Biochemist: The target is a CSL zinc finger from the Terrabacteria group: MRTQRVYSSQEYHSGYGAGDGDTERYEYLCPCGNGRVIEEHDNIPGFREHDVWLQCPECSKKYRLDASGSVRNWQLVKLSHKIN

The starting design is a 91-residue minibinder: QSFKEFLREFAGGRMSEEDIEELERKLLYYGEVQRKYWDEVDRIGEKIVDEILRELRAKLGIHHIVRTAMRDVILKIHKELFEERMRALSQ

Computed backbone of the complex, before any changes:
């Protein structure tokens, strides 16, 4: 399941001779609407990392993020077992 | 402000002092490698980033906080190295 994107930004970074880079950030509603799914991409020489995480305590009880294909194509997947 | 104090503030109470000290050591090592191997920063830096993030994620379960701290460190190092080079060229 994908949710609605509600924020996007691209922050430019001067590489100061190491090559220019940026940080992409996208925010999406969590399923209950009170939190966010946050997707970030660092495209910086020496630091090319990608991450997505669910920032909602209530939705974290019901969903997990599946980014096994890629961080950009993440999916929320309902948990099949109760988590205490 | 010391580097450890910066990391404590950044962690927002989510890390023990032992974990902060380990993060500090890994980030200082990362910075040392970036300074020493400036011409190969993408190749060597990425290998060290992957190692650090994998180990810290396994220990702490907080990948995005560590990643954000590492981004801030590398951006600071890029600026510091540039400023050092510009000063050297003006001599």
């Amino acid at each position: 399941m994908r949710t609605q994107r509600v924020y996007s930004s691209q922050e430019y970074h001067s590489g100061y001779g190491a090559g220019d880079g940026d940080t992409e950030r996208y925010e999406y509603l969590c399923p209950c609407g009170n939190g966010r799914v946050i997707e970030e991409h660092d495209n910086i020489p020496g630091f090319r990392e990608h991450d997505v995480w669910l920032q909602c305590p209530e939705c974290s009880k019901k969903y997990r993020l599946d980014a096994s294909g890629s961080v950009r194509n993440w999916q929320l997947v309902k948990l099949s077992h109760k988590i205490n | 402000q010391s580097f450890k104090e910066f990391l404590r503030e950044f962690a927002g109470g989510r890390m023990s002092e032992e974990d902060i000290e380990e993060l500090e050591r890994k980030l200082l090592y990362y910075g040392e490698v970036q300074r020493k191997y400036w011409d190969e920063v993408d190749r060597i830096g990425e290998k060290i980033v992957d190692e650090i993030l994998r180990e810290l994620r396994a220990k702490l379960g907080i990948h995005h906080i560590v990643r954000t701290a590492m981004r801030d460190v590398i951006l600071k190092i890029h600026k510091e190295l540039f400023e050092e080079r510009m000063r050297a060229l003006s001599q």

How does it sit on the target?

Structural biologist: The structures are all models, and the effects on binding are predicted from them, not measured. Binder helices 3 and 4 lie against the target's loops and strands. From helix 4, Arg67 and Arg71 form salt bridges with target Glu40 and Asp42. Binder Val49, Met70 and Ile74 gather around target Phe47, while binder Phe82 meets target Tyr16. On helix 3, the binder's own Asp42 pairs with target Arg48.

Biochemist: What does p.Arg71Asp do to the binder?

Structural biologist: It scores far below the start. Besides its salt bridges, Arg71 lies against target Thr23, Ile44 and Phe47. Aspartate is shorter and brings negative charge toward target Glu40 and Asp42, probably turning attraction into repulsion. The mutant has no reliable modelled placement.

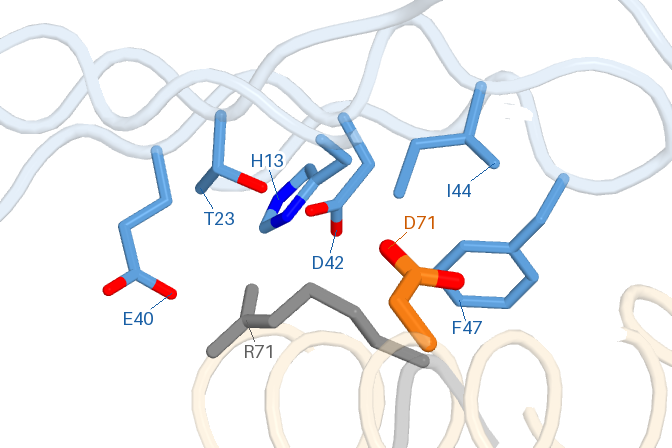
The p.Arg71Asp mutant is overlaid on the earlier pose, with the old side chain gray, the new one orange, and target residues including Glu40 and Asp42 blue. Only one of the repeated predictions is pictured each time, with dashes for its possible hydrogen bonds; some don't hold up in repeat predictions, and the text doesn't count them.

Biochemist: And p.Asp50Glu/p.Arg71His?

Structural biologist: That underperforms the start in silico. Binder Asp50, on helix 3, sits near the like charge of target Glu49, and glutamate stays negative. Histidine at 71 is shorter than arginine and mostly neutral, so it probably pairs poorly with the target's acids. The new contacts are uncertain, and the two effects cannot be separated.

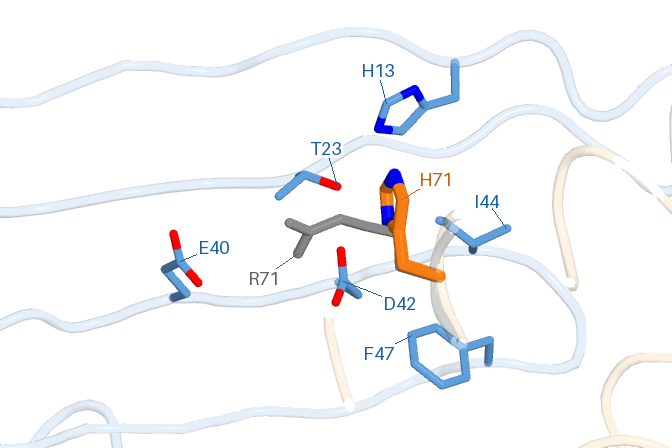
The p.Arg71His change is shown with target Thr23, Glu40 and Asp42.

Biochemist: How does p.Arg67Tyr/p.Arg71Val fare?

Structural biologist: It scores far below the starting design. Both arginines reach target Glu40 and Asp42 while flanking target Phe47. Tyrosine and valine offer nonpolar surface but no charge, so lost salt bridges are a likely cause, though no dependable pose emerges.

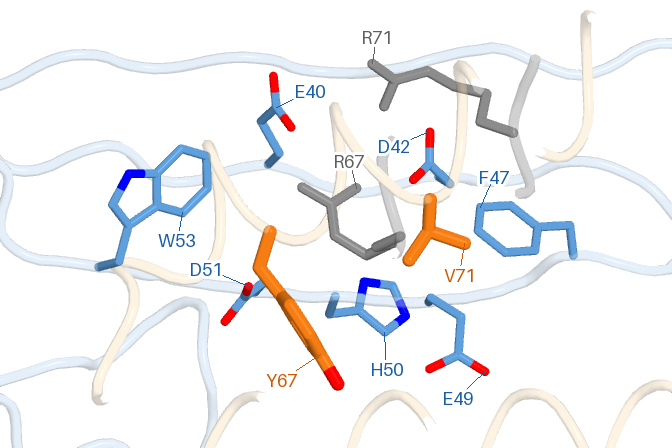
The p.Arg67Tyr/p.Arg71Val mutant is overlaid on the earlier pose near target Glu40, Asp42 and Phe47.

Biochemist: What about p.Arg67Val/p.Phe82Val?

Structural biologist: In silico, it underperforms the start by a wide margin. Valine lacks the reach and charge that Arg67 offers the target's acids, and the broad ring that Phe82 sets against target Tyr16. Either loss could matter, and the mutant's placement is too uncertain to tell.

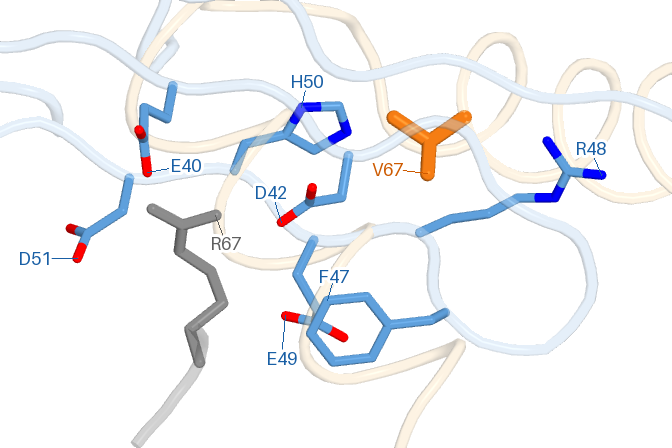
The p.Arg67Val change is overlaid on the earlier pose beside target Glu40, Asp42 and Asp51.

Biochemist: What happens with p.Leu53Met/p.Phe82Tyr?

Structural biologist: This mutant scores above the start and becomes the best design so far. On helix 3, Met53 touches target Glu49 as leucine does, and Tyr82 keeps a ring against target Tyr16. Salt bridges appear between binder Arg57 and target Glu49, and between binder Arg67 and target Asp51, while Arg71 loses some packing and its bridge to target Glu40. Flexible methionine may help neighbouring charges pair up, but neither change is tested alone. Both carry forward.

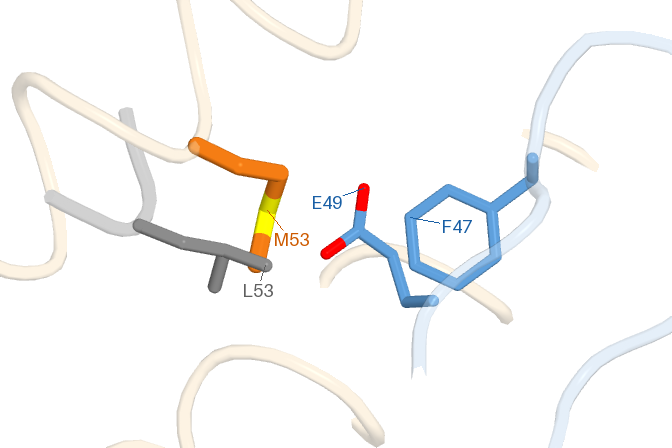
The p.Leu53Met change is shown with target Phe47 and Glu49.

Biochemist: On that background, what does p.His64Trp/p.Tyr82Trp do?

Structural biologist: It scores far below the best design so far. His64, early in helix 4, rests against target Trp53 and hydrogen-bonds through its backbone to target Asp51. Tryptophan may be too bulky there, or at 82 beside target Tyr16, but there is no trustworthy pose to check.

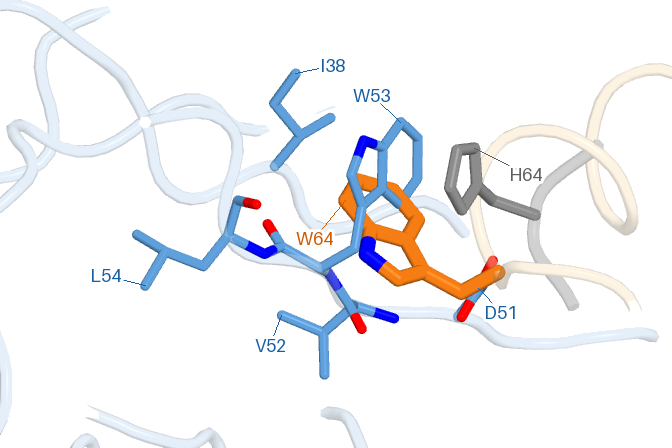
The p.His64Trp change is overlaid on the earlier pose near target Asp51 and Trp53.

Biochemist: And p.Arg57Met/p.Arg71Asn?

Structural biologist: The pair heavily underperforms the best design so far in silico. Arg57, on helix 3, pairs with target Glu49, while Arg71 pairs with target Asp42 and hydrogen-bonds to target Thr23. Neutral replacements cannot form salt bridges, which plausibly explains the drop, although their own contacts remain unresolved.

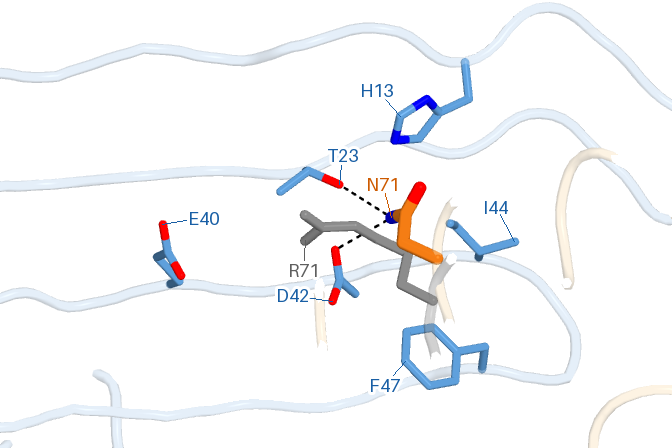
The p.Arg71Asn change appears with target Thr23, Glu40 and Asp42.

Biochemist: How does p.Met70Leu/p.Leu81Val compare?

Structural biologist: It scores far above the best design so far, and both helix 4 changes are kept. Leu70 lies against target Phe47, as methionine does, and position 81 has no lasting target contact with either residue. Binder Tyr30, Val49 and His78 gain contacts with target Gly46, Glu49 and Ala18, respectively, while binder Trp38 leaves that alanine. The less flexible leucine may fit the phenylalanine ring more snugly, but valine could also contribute through the binder's fold.

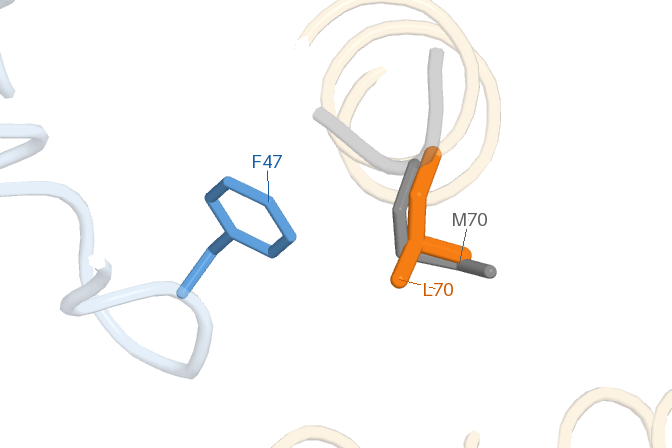
The p.Met70Leu change is shown beside target Phe47.

Biochemist: What comes of p.Arg71Tyr/p.Ile74Met?

Structural biologist: That mutant scores far below the new best. Tyrosine cannot reproduce the salt bridge from Arg71 to target Asp42, and methionine may disturb the fit of Ile74, one helical turn away, against target Phe47. Both are inferences, since the complex is not modelled with confidence.

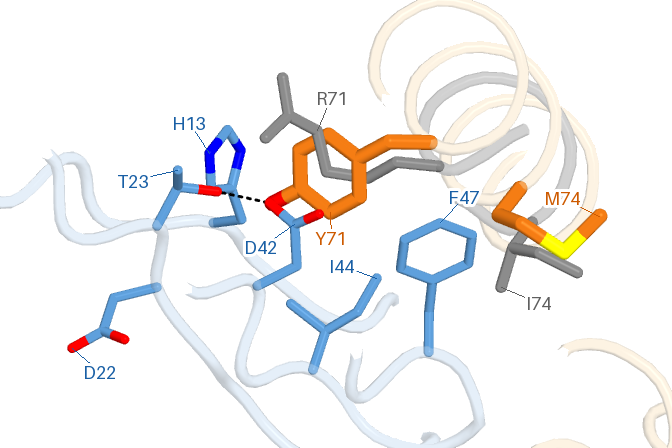
The p.Arg71Tyr/p.Ile74Met changes appear with target Asp42, Ile44 and Phe47.

Biochemist: What about p.Asp42Tyr in the binder?

Structural biologist: On its own, it greatly underperforms the best design so far in silico. The aspartate touches target Pro45, hydrogen-bonds to the backbone of target Gly46 and forms a salt bridge with target Arg48. Tyrosine lies against the proline and glycine but makes neither polar interaction. Binder Glu46 picks up a bond to that backbone, apparently too little to compensate. The site seems to suit a small acid.

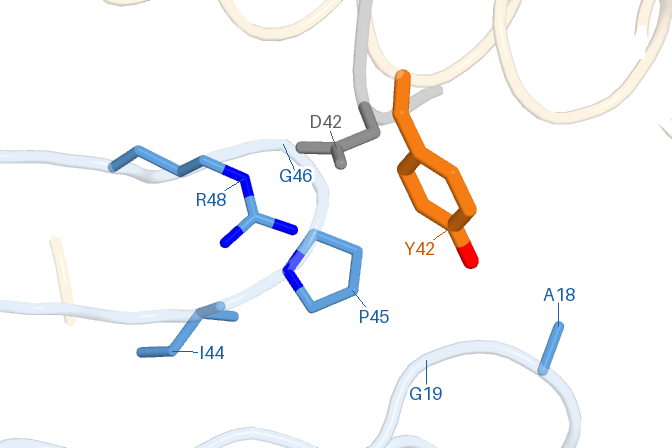
The p.Asp42Tyr change is shown with target Pro45, Gly46 and Arg48.

Biochemist: And its neighbour, p.Val41Tyr?

Structural biologist: It scores about level with the best design so far and is not kept. Valine touches target Ala18; tyrosine also bonds to that residue's backbone and reaches target Pro45. However, binder Arg71 loses its hydrogen bond to target Thr23, and binder His78 leaves target Ala18, so gains and losses may cancel.

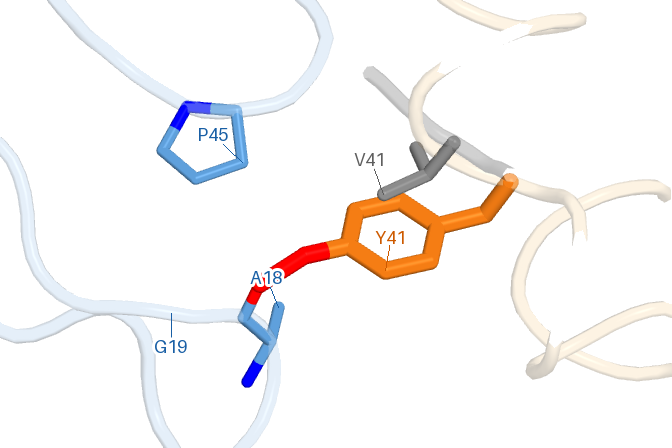
The p.Val41Tyr change appears with target Ala18, Gly19 and Pro45.

Biochemist: How does p.Gln34Thr/p.Leu70Met do?

Structural biologist: It roughly ties with the best design so far, which stays in place. Gln34, on helix 2, only grazes target Ala18, and threonine makes no persistent contact. Met70 still meets target Phe47, while binder Trp38 gains contacts with target Tyr16, Gly17 and Ala18. Those gains may offset losing leucine, or leucine may matter less than the earlier pair suggests.

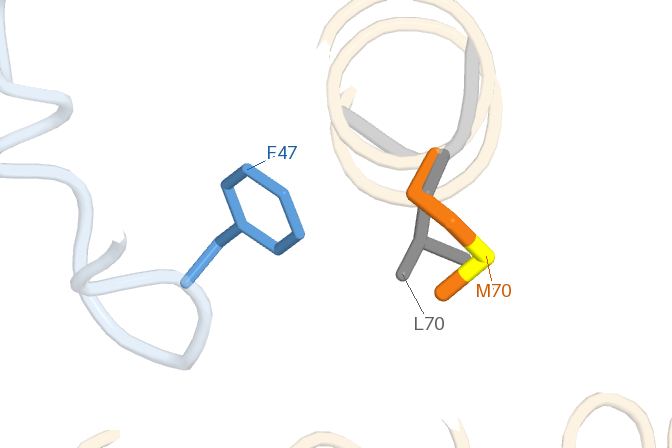
The p.Leu70Met change is shown beside target Phe47.

Biochemist: What does p.His63Ser/p.Tyr82Leu give?

Structural biologist: It scores about the same as the best design so far, and neither change carries forward. In a binder loop, Ser63 hydrogen-bonds to target Asp51, which histidine only brushes. Leu82 keeps the contact with target Tyr16, suggesting that an aromatic ring is not essential at 82.

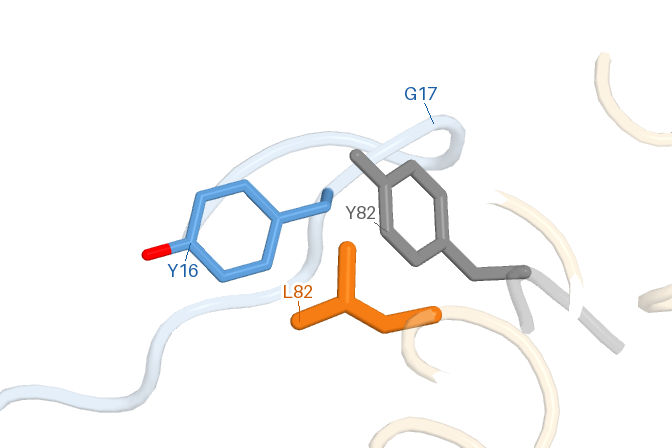
The p.Tyr82Leu change appears with target Tyr16 and Gly17.

Biochemist: And p.Leu23Val?

Structural biologist: It outperforms the best design so far in silico and takes its place. Neither leucine nor the smaller valine at this helix 2 position keeps contact with the target, so the contacts do not explain the gain. An effect on the binder's own packing is possible.

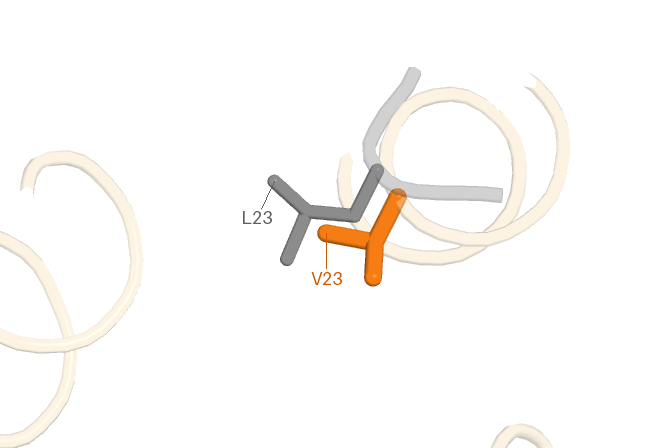
The p.Leu23Val change is shown, with no target residue near enough to draw.

Biochemist: What happens with p.Val33Met/p.Met86Glu?

Structural biologist: The mutant scores on a par with the best design so far and is not retained. Positions 33, on helix 2, and 86, on helix 4, have no stable target contact before or after, which may be why a longer side chain and a new charge are tolerated.

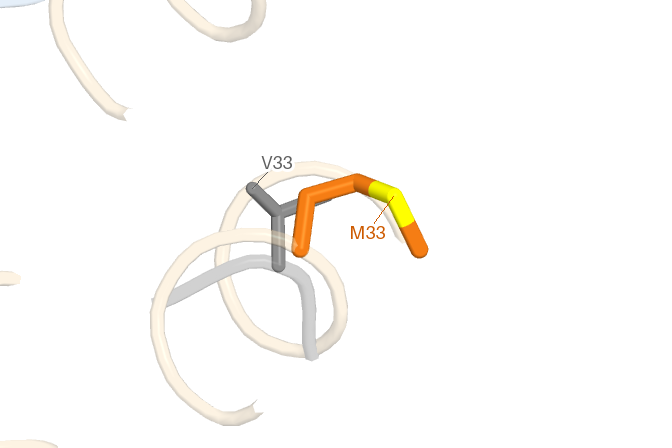
The p.Val33Met change is shown, with no target residue within drawing range.

Biochemist: How about p.Arg71Val/p.Leu75Gln?

Structural biologist: It scores far below the best design so far. Val71 still touches target Ile44 and Phe47, but loses the salt bridge to target Asp42 and the hydrogen bond to target Thr23. Further along helix 4, Gln75 keeps leucine's contact with target His13 and bonds to the backbone of target Ser14, but gives up target Ile44. Lost charge pairing and lost nonpolar packing may both contribute.

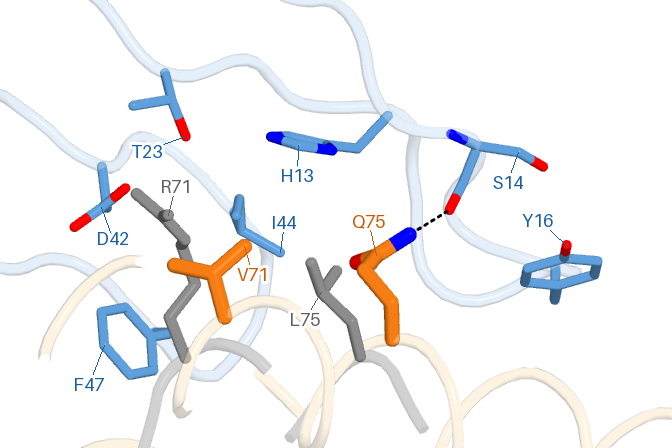
The p.Arg71Val/p.Leu75Gln changes appear with target His13, Ser14, Thr23, Asp42 and Ile44.

Biochemist: Which design is best overall?

Structural biologist: The one carrying p.Leu23Val/p.Leu53Met/p.Met70Leu/p.Leu81Val/p.Phe82Tyr. It scores far above the start, and its interface is predicted with confidence.

Its sequence is: QSFKEFLREFAGGRMSEEDIEEVERKLLYYGEVQRKYWDEVDRIGEKIVDEIMRELRAKLGIHHIVRTALRDVILKIHKEVYEERMRALSQ

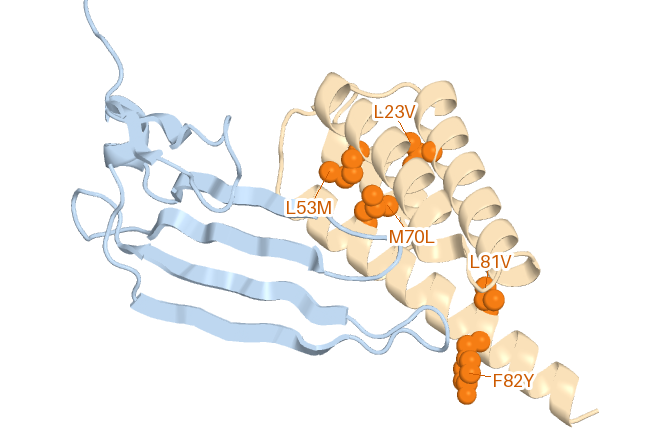
The whole final complex shows the target in pale blue and the binder in pale orange, with side chains that differ from the start as orange spheres.

Biochemist: So what does this target want from a binder?

Structural biologist: The predictions favor long, positive side chains at binder positions 67 and 71, facing target Glu40 and Asp42, and a small acid at binder 42, facing target Arg48 and the Gly46 backbone. Single changes support this at 71 and 42, whereas the evidence for 67 comes from paired changes.

They also favor nonpolar side chains around target Phe47, supplied by binder Val49, Leu70 and Ile74, with Leu75 against target His13 and Ile44. Binder Met53 lies along target Glu49, and either tyrosine or leucine at 82 can cover target Tyr16. Away from the interface, valine at 23 is preferred over leucine.

They argue against replacing either arginine or putting a bulky neutral ring at 42 and, less directly, against tryptophans at 64 and 82 or glutamine at 75. An extra hydrogen bond at the edge, as from position 41 or 63, does not necessarily improve predicted binding.